# Designing a minibinder for a Pontibacter DUF3575 protein

An arginine stands on an exposed strand of our target, a DUF3575 domain-containing protein from Pontibacter, with aromatic and aliphatic side chains around it. Our starting design is a 65-residue minibinder that lays one of its own strands alongside.

Target, possibly one domain of the protein: MKAKLLFTLTIILASFGAVQAQSEQPATVVRSLFKLNFRTPGLEYERRIAELTTVNINPKLNFGIRYHNEIGIRAFLFPSLEVQARKYYNLSKRQEQEKNTAYNSGNFIALSTSGSTASILKNDYSVNQASFSVGPVWGMQRNYNNGFSLTLTLGAGYTKNYLGENRVTPLTGLNLGFLIGRR

Starting binder: EKEIIIPMSDHGNYIEFTVGDKTRYVDDLTGDLESVLEEALEKYGDELPDELRSFIERLLRILRQ

The predicted pose of the binder on its target:
Amino acid sequence: MKAKLLFTLTIILASFGAVQAQSEQPATVVRSLFKLNFRTPGLEYERRIAELTTVNINPKLNFGIRYHNEIGIRAFLFPSLEVQARKYYNLSKRQEQEKNTAYNSGNFIALSTSGSTASILKNDYSVNQASFSVGPVWGMQRNYNNGFSLTLTLGAGYTKNYLGENRVTPLTGLNLGFLIGRR
Amino acid sequence: EKEIIIPMSDHGNYIEFTVGDKTRYVDDLTGDLESVLEEALEKYGDELPDELRSFIERLLRILRQ
């Protein structure tokens, strides 16, 4: 009688422990994501480098318009590249609250670096906007099963232009797009 | 005749226009090109030269398709 009870209790406790271990496993980031953004046109590639840490590479296009009485309208199109080292911090909390954590849907802190170059549209009044920025950002990413993707970033950083002028600038952005690759 | 513009944020979208002796800048912290174009029309409306207004309106039609 006692041996059967002990064996039964041991099986129950082992089962309870297995269930608890499964329910306590933290959500993690996926291996890689590709996004096509349309609000600020560009691409994103996010790759896992640790359980909750990723690198996000975001080439994008910026648009400038200049008008002056003597010149008329000139349009400028200059590429920029943003690279972020992201640490997601609330995936486990969101999982516990039964919120969406799919495809790195969570909040993160990141070190952001970005650079832009001169316009690729050559004209007589070319604008050089070459600059480099680095700084911390907070971010919120939400990816949905239909593929829609939203990312908001807010932060501040140090910006240096090609003339060596420096200042602290906001590092902000809103990316709307679609996941086009997931692993 | 090159001019350097330091962006307000890391996305860099902007409109710069000079009418008479006044120069105006329109940029957007979100980095959204459509928002910059809309803000220019909304904020500066009648101050925009006709050529520039027409250009902005054409771009908005393209972006909204």

Every structure and outcome here is computed, and none comes from an assay. Each mutant is made from the best design so far and compared with it, and edited residues always belong to the binder.

## The paired strands and their surroundings

Is the binder improved by Met8 to Phe together with Tyr14 to Arg?

Prediction: It appears not; binding worsens greatly. Loop residue Met8 only grazes the target, but Tyr14, in the first strand, makes backbone hydrogen bonds to target Phe63 and Ile65 and packs against Gly64, Phe78 and Gln129. The mutant cannot be placed reliably. Arginine may suit that largely nonpolar patch poorly, though either edit could be responsible.

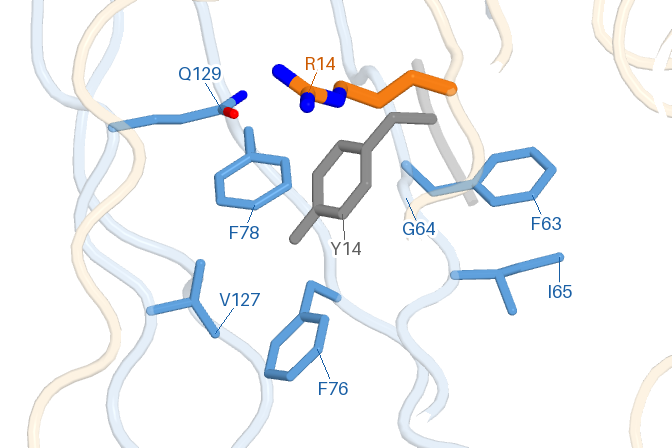
Tyr14 to Arg near target Phe63, Gly64, Ile65 and Phe78, with the old side chain gray, the new one orange and target residues blue. Here and below, any dashes link polar atoms that lie close in one sampled model; some don't hold up in repeat predictions, and the text doesn't count them.

Does Phe17 to Glu make a stronger binder or a weaker one?

Prediction: A much weaker one. Phe17, on the same strand, rests against target Tyr67, and with glutamate no dependable complex emerges. A charge is probably a poor substitute for ring-to-ring packing.

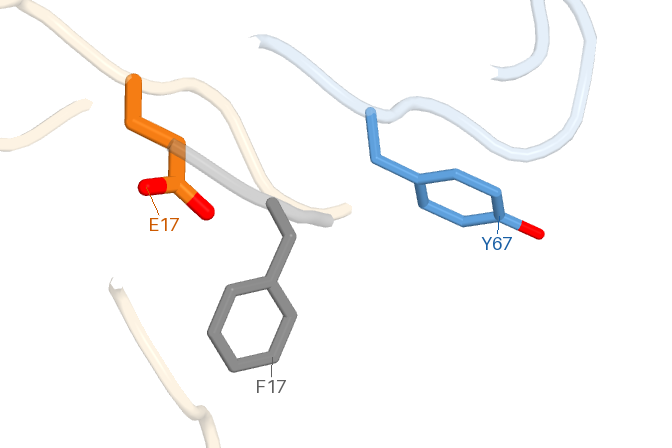
Phe17 to Glu, overlaid on the earlier pose, beside target Tyr67.

Is Leu33 to Phe an upgrade or a downgrade?

Prediction: An upgrade. Both side chains reach from the first helix to target Phe63, and the larger ring may cover it better. Binder Asn13 now also packs on Phe63, and binder Thr30 on target Leu174. We carry Phe33 forward.

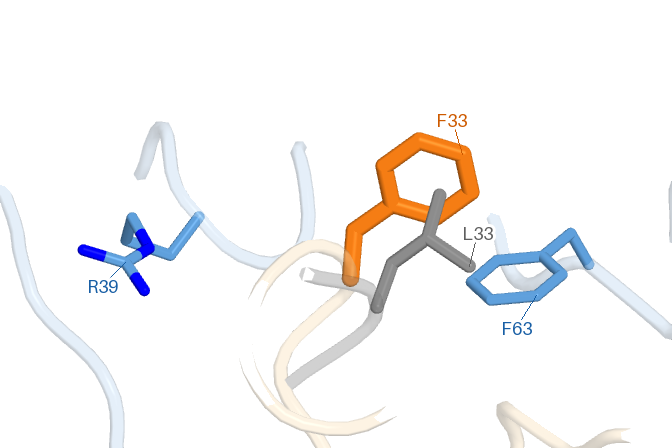
Leu33 to Phe, with target Arg39 and Phe63.

## Around target Arg66

Would ordering Glu16 to Lys give us a better binder?

Prediction: No, a far worse one. Glu16 pairs its backbone with target Ile65 and Tyr67, while its side chain lies along Arg66 and forms a salt bridge. The lysine mutant has no trustworthy placement, plausibly because positive charge now faces positive charge.

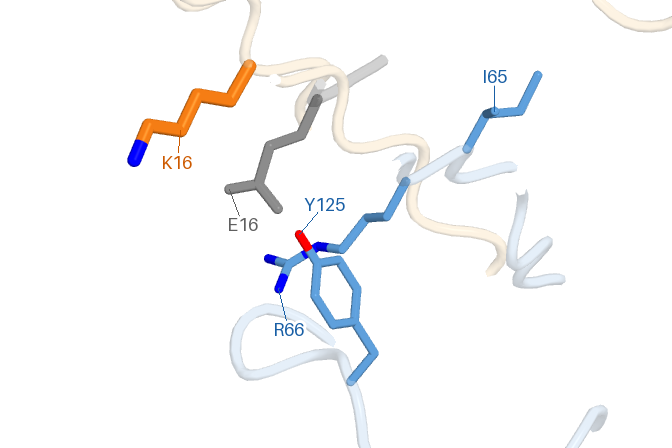
Glu16 to Lys, overlaid on the earlier pose, with target Ile65, Arg66 and Tyr125.

Would you expect Glu16 to His to destabilise the complex?

Prediction: Yes, it is likely destabilised. Histidine keeps the backbone hydrogen bonds but loses both the packing and the salt bridge with target Arg66. This suggests that the side chain contributes something beyond the strand pairing.

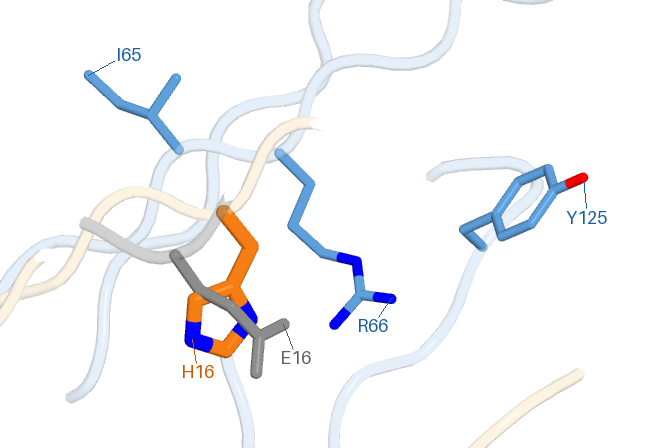
Glu16 to His, with target Ile65, Arg66 and Tyr125.

Compared with the best design so far, does Met8 to Asp improve binding?

Prediction: No, binding declines sharply. In the current design, Met8 packs against target Thr159, Asn161 and Arg167. With aspartate the binder's position is uncertain, so a nearby arginine apparently cannot make up for losing the long, nonpolar side chain.

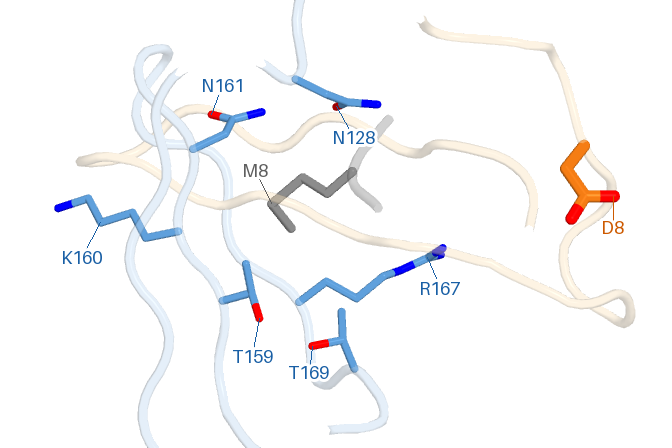
Met8 to Asp, overlaid on the earlier pose, near target Thr159, Asn161 and Arg167.

Is the binder improved by Pro7 to Trp together with Asn13 to Phe?

Prediction: It appears not; binding is much worse. Both sit in the loop before the first strand, where Pro7 only brushes target Arg66 and Asn13 hydrogen-bonds to the backbone of target Phe63. The model finds no convincing complex. Phenylalanine cannot make that side-chain bond, but we cannot separate its effect from the tryptophan's.

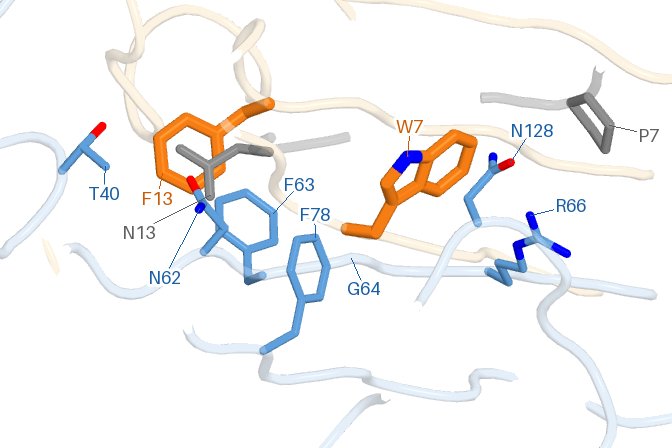
Pro7 to Trp and Asn13 to Phe, overlaid on the earlier pose, near target Asn62, Phe63 and Arg66.

## The binder's second helix and opening loop

Which describes Leu52 to Phe, a stronger binder or a weaker one?

Prediction: A weaker one. Leu52, in the second helix, packs on target Tyr67 and Ile73, and phenylalanine reaches Ile65 as well. However, binder Ile15 loses its contact with Ile65, and binder Glu51 its contact with Tyr67. The ring seems to crowd its neighbours out.

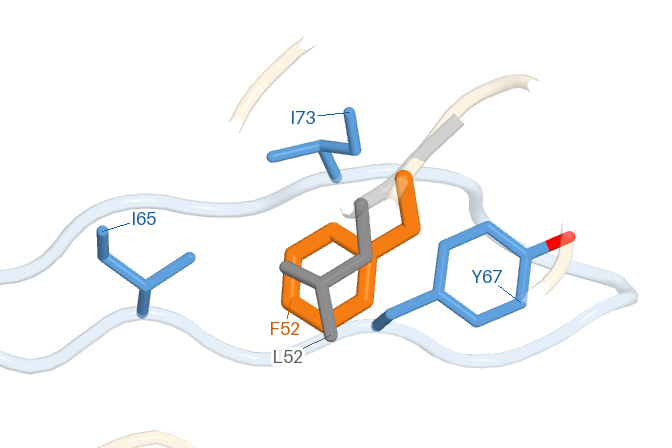
Leu52 to Phe, with target Ile65, Tyr67 and Ile73.

For binding, is Pro7 to Lys an upgrade or a downgrade?

Prediction: A large downgrade. Proline hardly meets target Arg66, yet the mutant has no reliable pose. Contacts do not explain this; perhaps proline's rigidity shapes the loop.

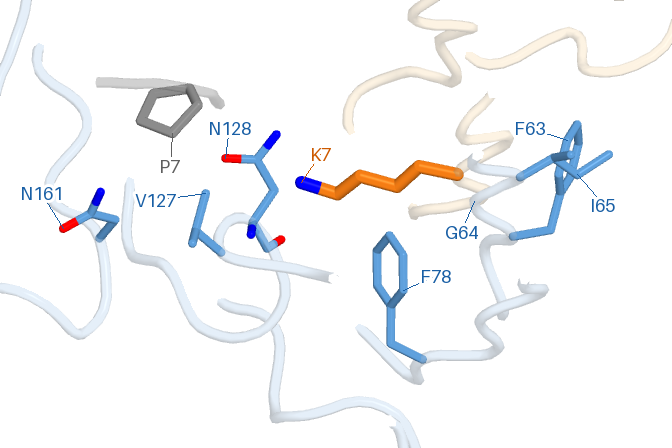
Pro7 to Lys, overlaid on the earlier pose, near target Phe78, Val127 and Asn128.

If we ordered Leu59 to Tyr, would we have a better binder?

Prediction: No, a much worse one. Leu59, in the second helix, now only skims target Ile65, and the tyrosine mutant is not placed with any certainty. So light a contact explains little, though a bulky, polar-tipped ring could disturb the binder's own packing.

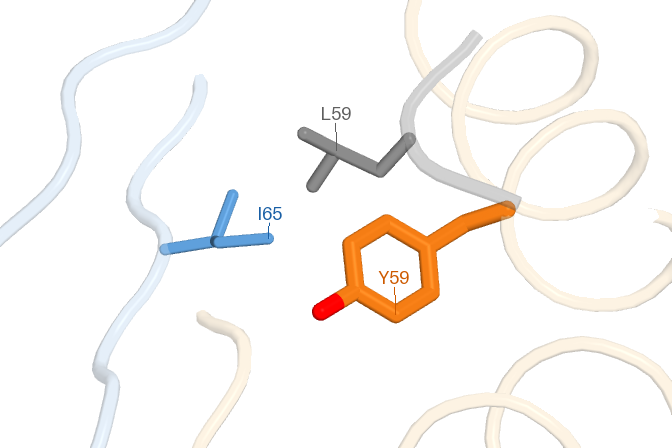
Leu59 to Tyr, beside target Ile65.

Should Glu51 to Phe destabilise the complex?

Prediction: Yes, probably severely. Glu51 leans from the second helix onto target Tyr67 and Ile73. Although these are plausible partners for a ring, phenylalanine yields no credible arrangement, and the contacts leave the reason open.

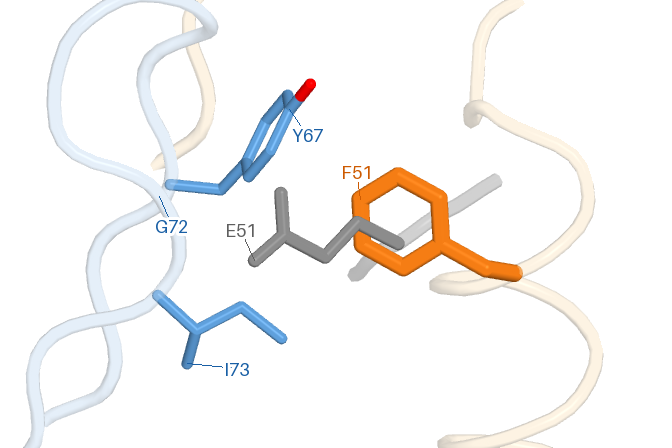
Glu51 to Phe, with target Tyr67, Gly72 and Ile73.

## The loops near target Thr172

Does Asp10 to Ser together with Leu29 to Phe bind better than the best design so far?

Prediction: Yes, binding improves. Asp10 barely reaches target Thr169 and Pro170, whereas Ser10 hydrogen-bonds to the backbone of Thr172. Phe29 keeps leucine's backbone hydrogen bond to Thr172, but in this model lacks its packing there and its backbone pairing with target Gly173. The whole pose shifts, and neither edit can take the credit alone. We keep both.

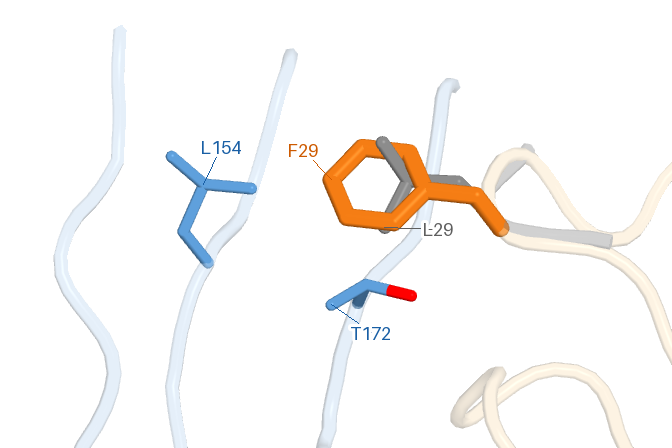
Leu29 to Phe, with target Leu154 and Thr172.

Is the binder improved by Asp28 to Ser?

Prediction: It appears so. Asp28 has no steady contact, and serine only just reaches target Thr172. Elsewhere, binder His11 gains packing on target Lys60 and binder Phe33 on target Ile65, while binder Asn13 stops packing on target Phe63. The benefit is probably indirect, perhaps from the loop settling differently. Ser28 stays.

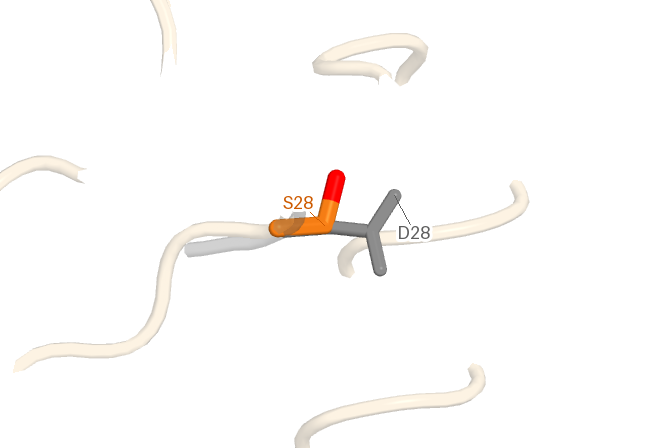
Asp28 to Ser, with no target residue close enough to be drawn.

## Across the strand and its flanking loops

Do Glu16 to Met and Glu51 to Asn together give a stronger binder or a weaker one?

Prediction: A far weaker one. Glu16 now hydrogen-bonds to target Tyr162 as well as pairing with Arg66, while Glu51 still packs on target Tyr67 and Ile73. No settled pose emerges. Losing the salt bridge fits the earlier results at position 16, but Asn51 may contribute.

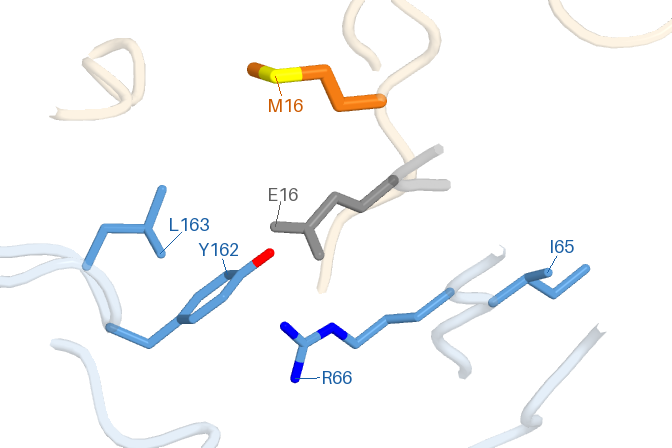
Glu16 to Met, overlaid on the earlier pose, near target Arg66 and Tyr162.

Is Asn13 to Asp an upgrade or a downgrade?

Prediction: A steep downgrade. Asn13 packs on target Asn62 and hydrogen-bonds to the backbone of target Phe63, whereas the mutant cannot be positioned reliably. Aspartate has nearly the same shape but adds a charge and lacks the amide's hydrogen-bond donor, which is probably what this spot needs.

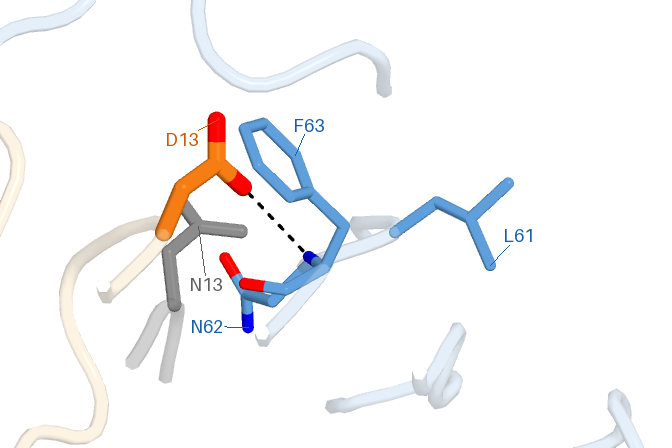
Asn13 to Asp, with target Leu61, Asn62 and Phe63.

Would ordering Phe29 to Ser get us a better binder?

Prediction: No, a far worse one. In the current design, Phe29 packs on target Leu154 and Thr172; serine retains only the backbone hydrogen bond to Thr172. Binder Ile6, Ser10 and His11 also lose contacts with target Arg167, Thr172 and Thr40, respectively. Nonpolar bulk here seems to help seat the neighbouring loop.

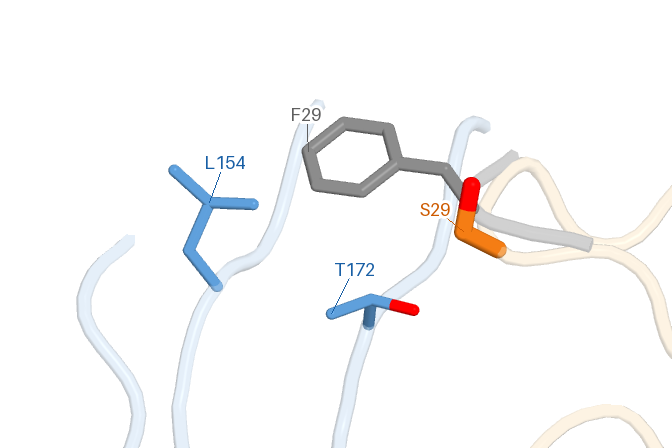
Phe29 to Ser, with target Leu154 and Thr172.

Would you expect Pro7 to Ile together with Glu16 to Asp to destabilise the complex?

Prediction: Yes, likely by a wide margin. Pro7 now lies lightly against target Thr169 and Pro170, while Glu16 engages target Arg66 and Tyr162. The mutant gives no dependable structure of the complex. Aspartate keeps the charge with less reach, but replacing Pro7 alone has already fared badly, so we cannot blame length.

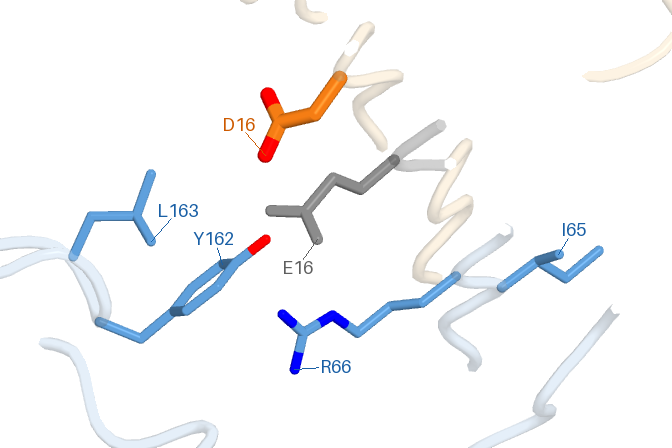
Glu16 to Asp, overlaid on the earlier pose, near target Arg66 and Tyr162.

Against the best design so far, does Ser10 to Leu together with Ile15 to Leu improve binding?

Prediction: No, binding declines. Leu10 keeps serine's backbone hydrogen bond to target Lys60 and adds packing on Glu82, Thr153 and Leu171, but loses the backbone pairing with Thr172. Leu15 packs on target Ile65 as isoleucine does. Binder Asn13 gains a hydrogen bond to target Thr40, yet binder His11 lets go of Lys60 and binder Glu34 loses its salt bridge to target Arg39. The lost polar contacts may outweigh the gains, though neither edit is tested alone.

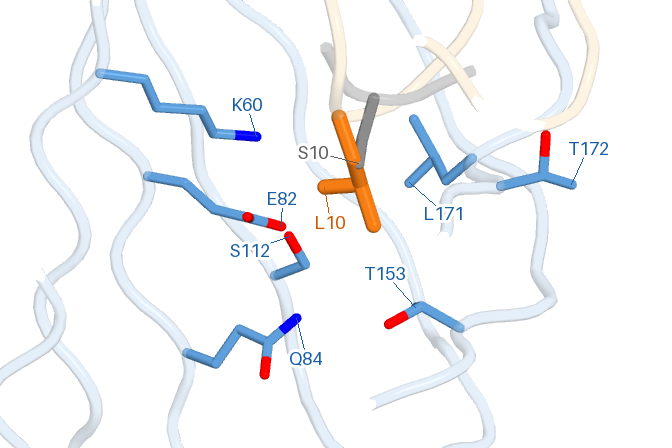
Ser10 to Leu, near target Lys60, Glu82, Thr153, Leu171 and Thr172.

## What this target wants

The best design overall carries Asp10 to Ser, Asp28 to Ser, Leu29 to Phe and Leu33 to Phe. It is predicted to bind far better than the start, with a confidently modelled interface.

Final binder: EKEIIIPMSSHGNYIEFTVGDKTRYVDSFTGDFESVLEEALEKYGDELPDELRSFIERLLRILRQ

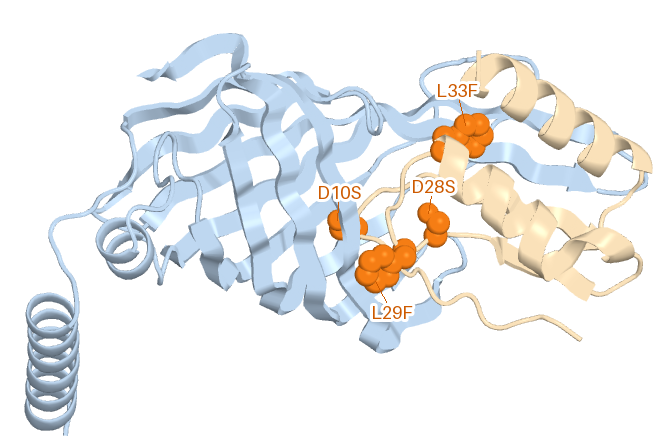
The final complex, with the target pale blue, the binder pale orange and side chains that differ from the start as orange spheres.

The predictions favor a binder strand whose residues 14, 16 and 18 pair through their backbones with target Phe63, Ile65 and Tyr67. Along it they favor glutamate at 16 facing target Arg66, an aromatic ring at 17 against target Tyr67, and the amide of Asn13 at the backbone of target Phe63. Binder Tyr14 packs broadly here, though it is never changed alone.

Around that strand, they favor phenylalanine at 33 over target Phe63 and Ile65, and nonpolar bulk at 29 against target Leu154 and Thr172. In the loops they favor Pro7, Met8 and Ser28, with more tentative support for a small residue at 10.

They disfavor removing or reversing the charge at 16, placing acids at 8, 13 or 17, and putting aromatic rings at 51, 52 or 59. Extra packing at one position can come with losses at its neighbours, so each edit is best judged across the whole modelled interface.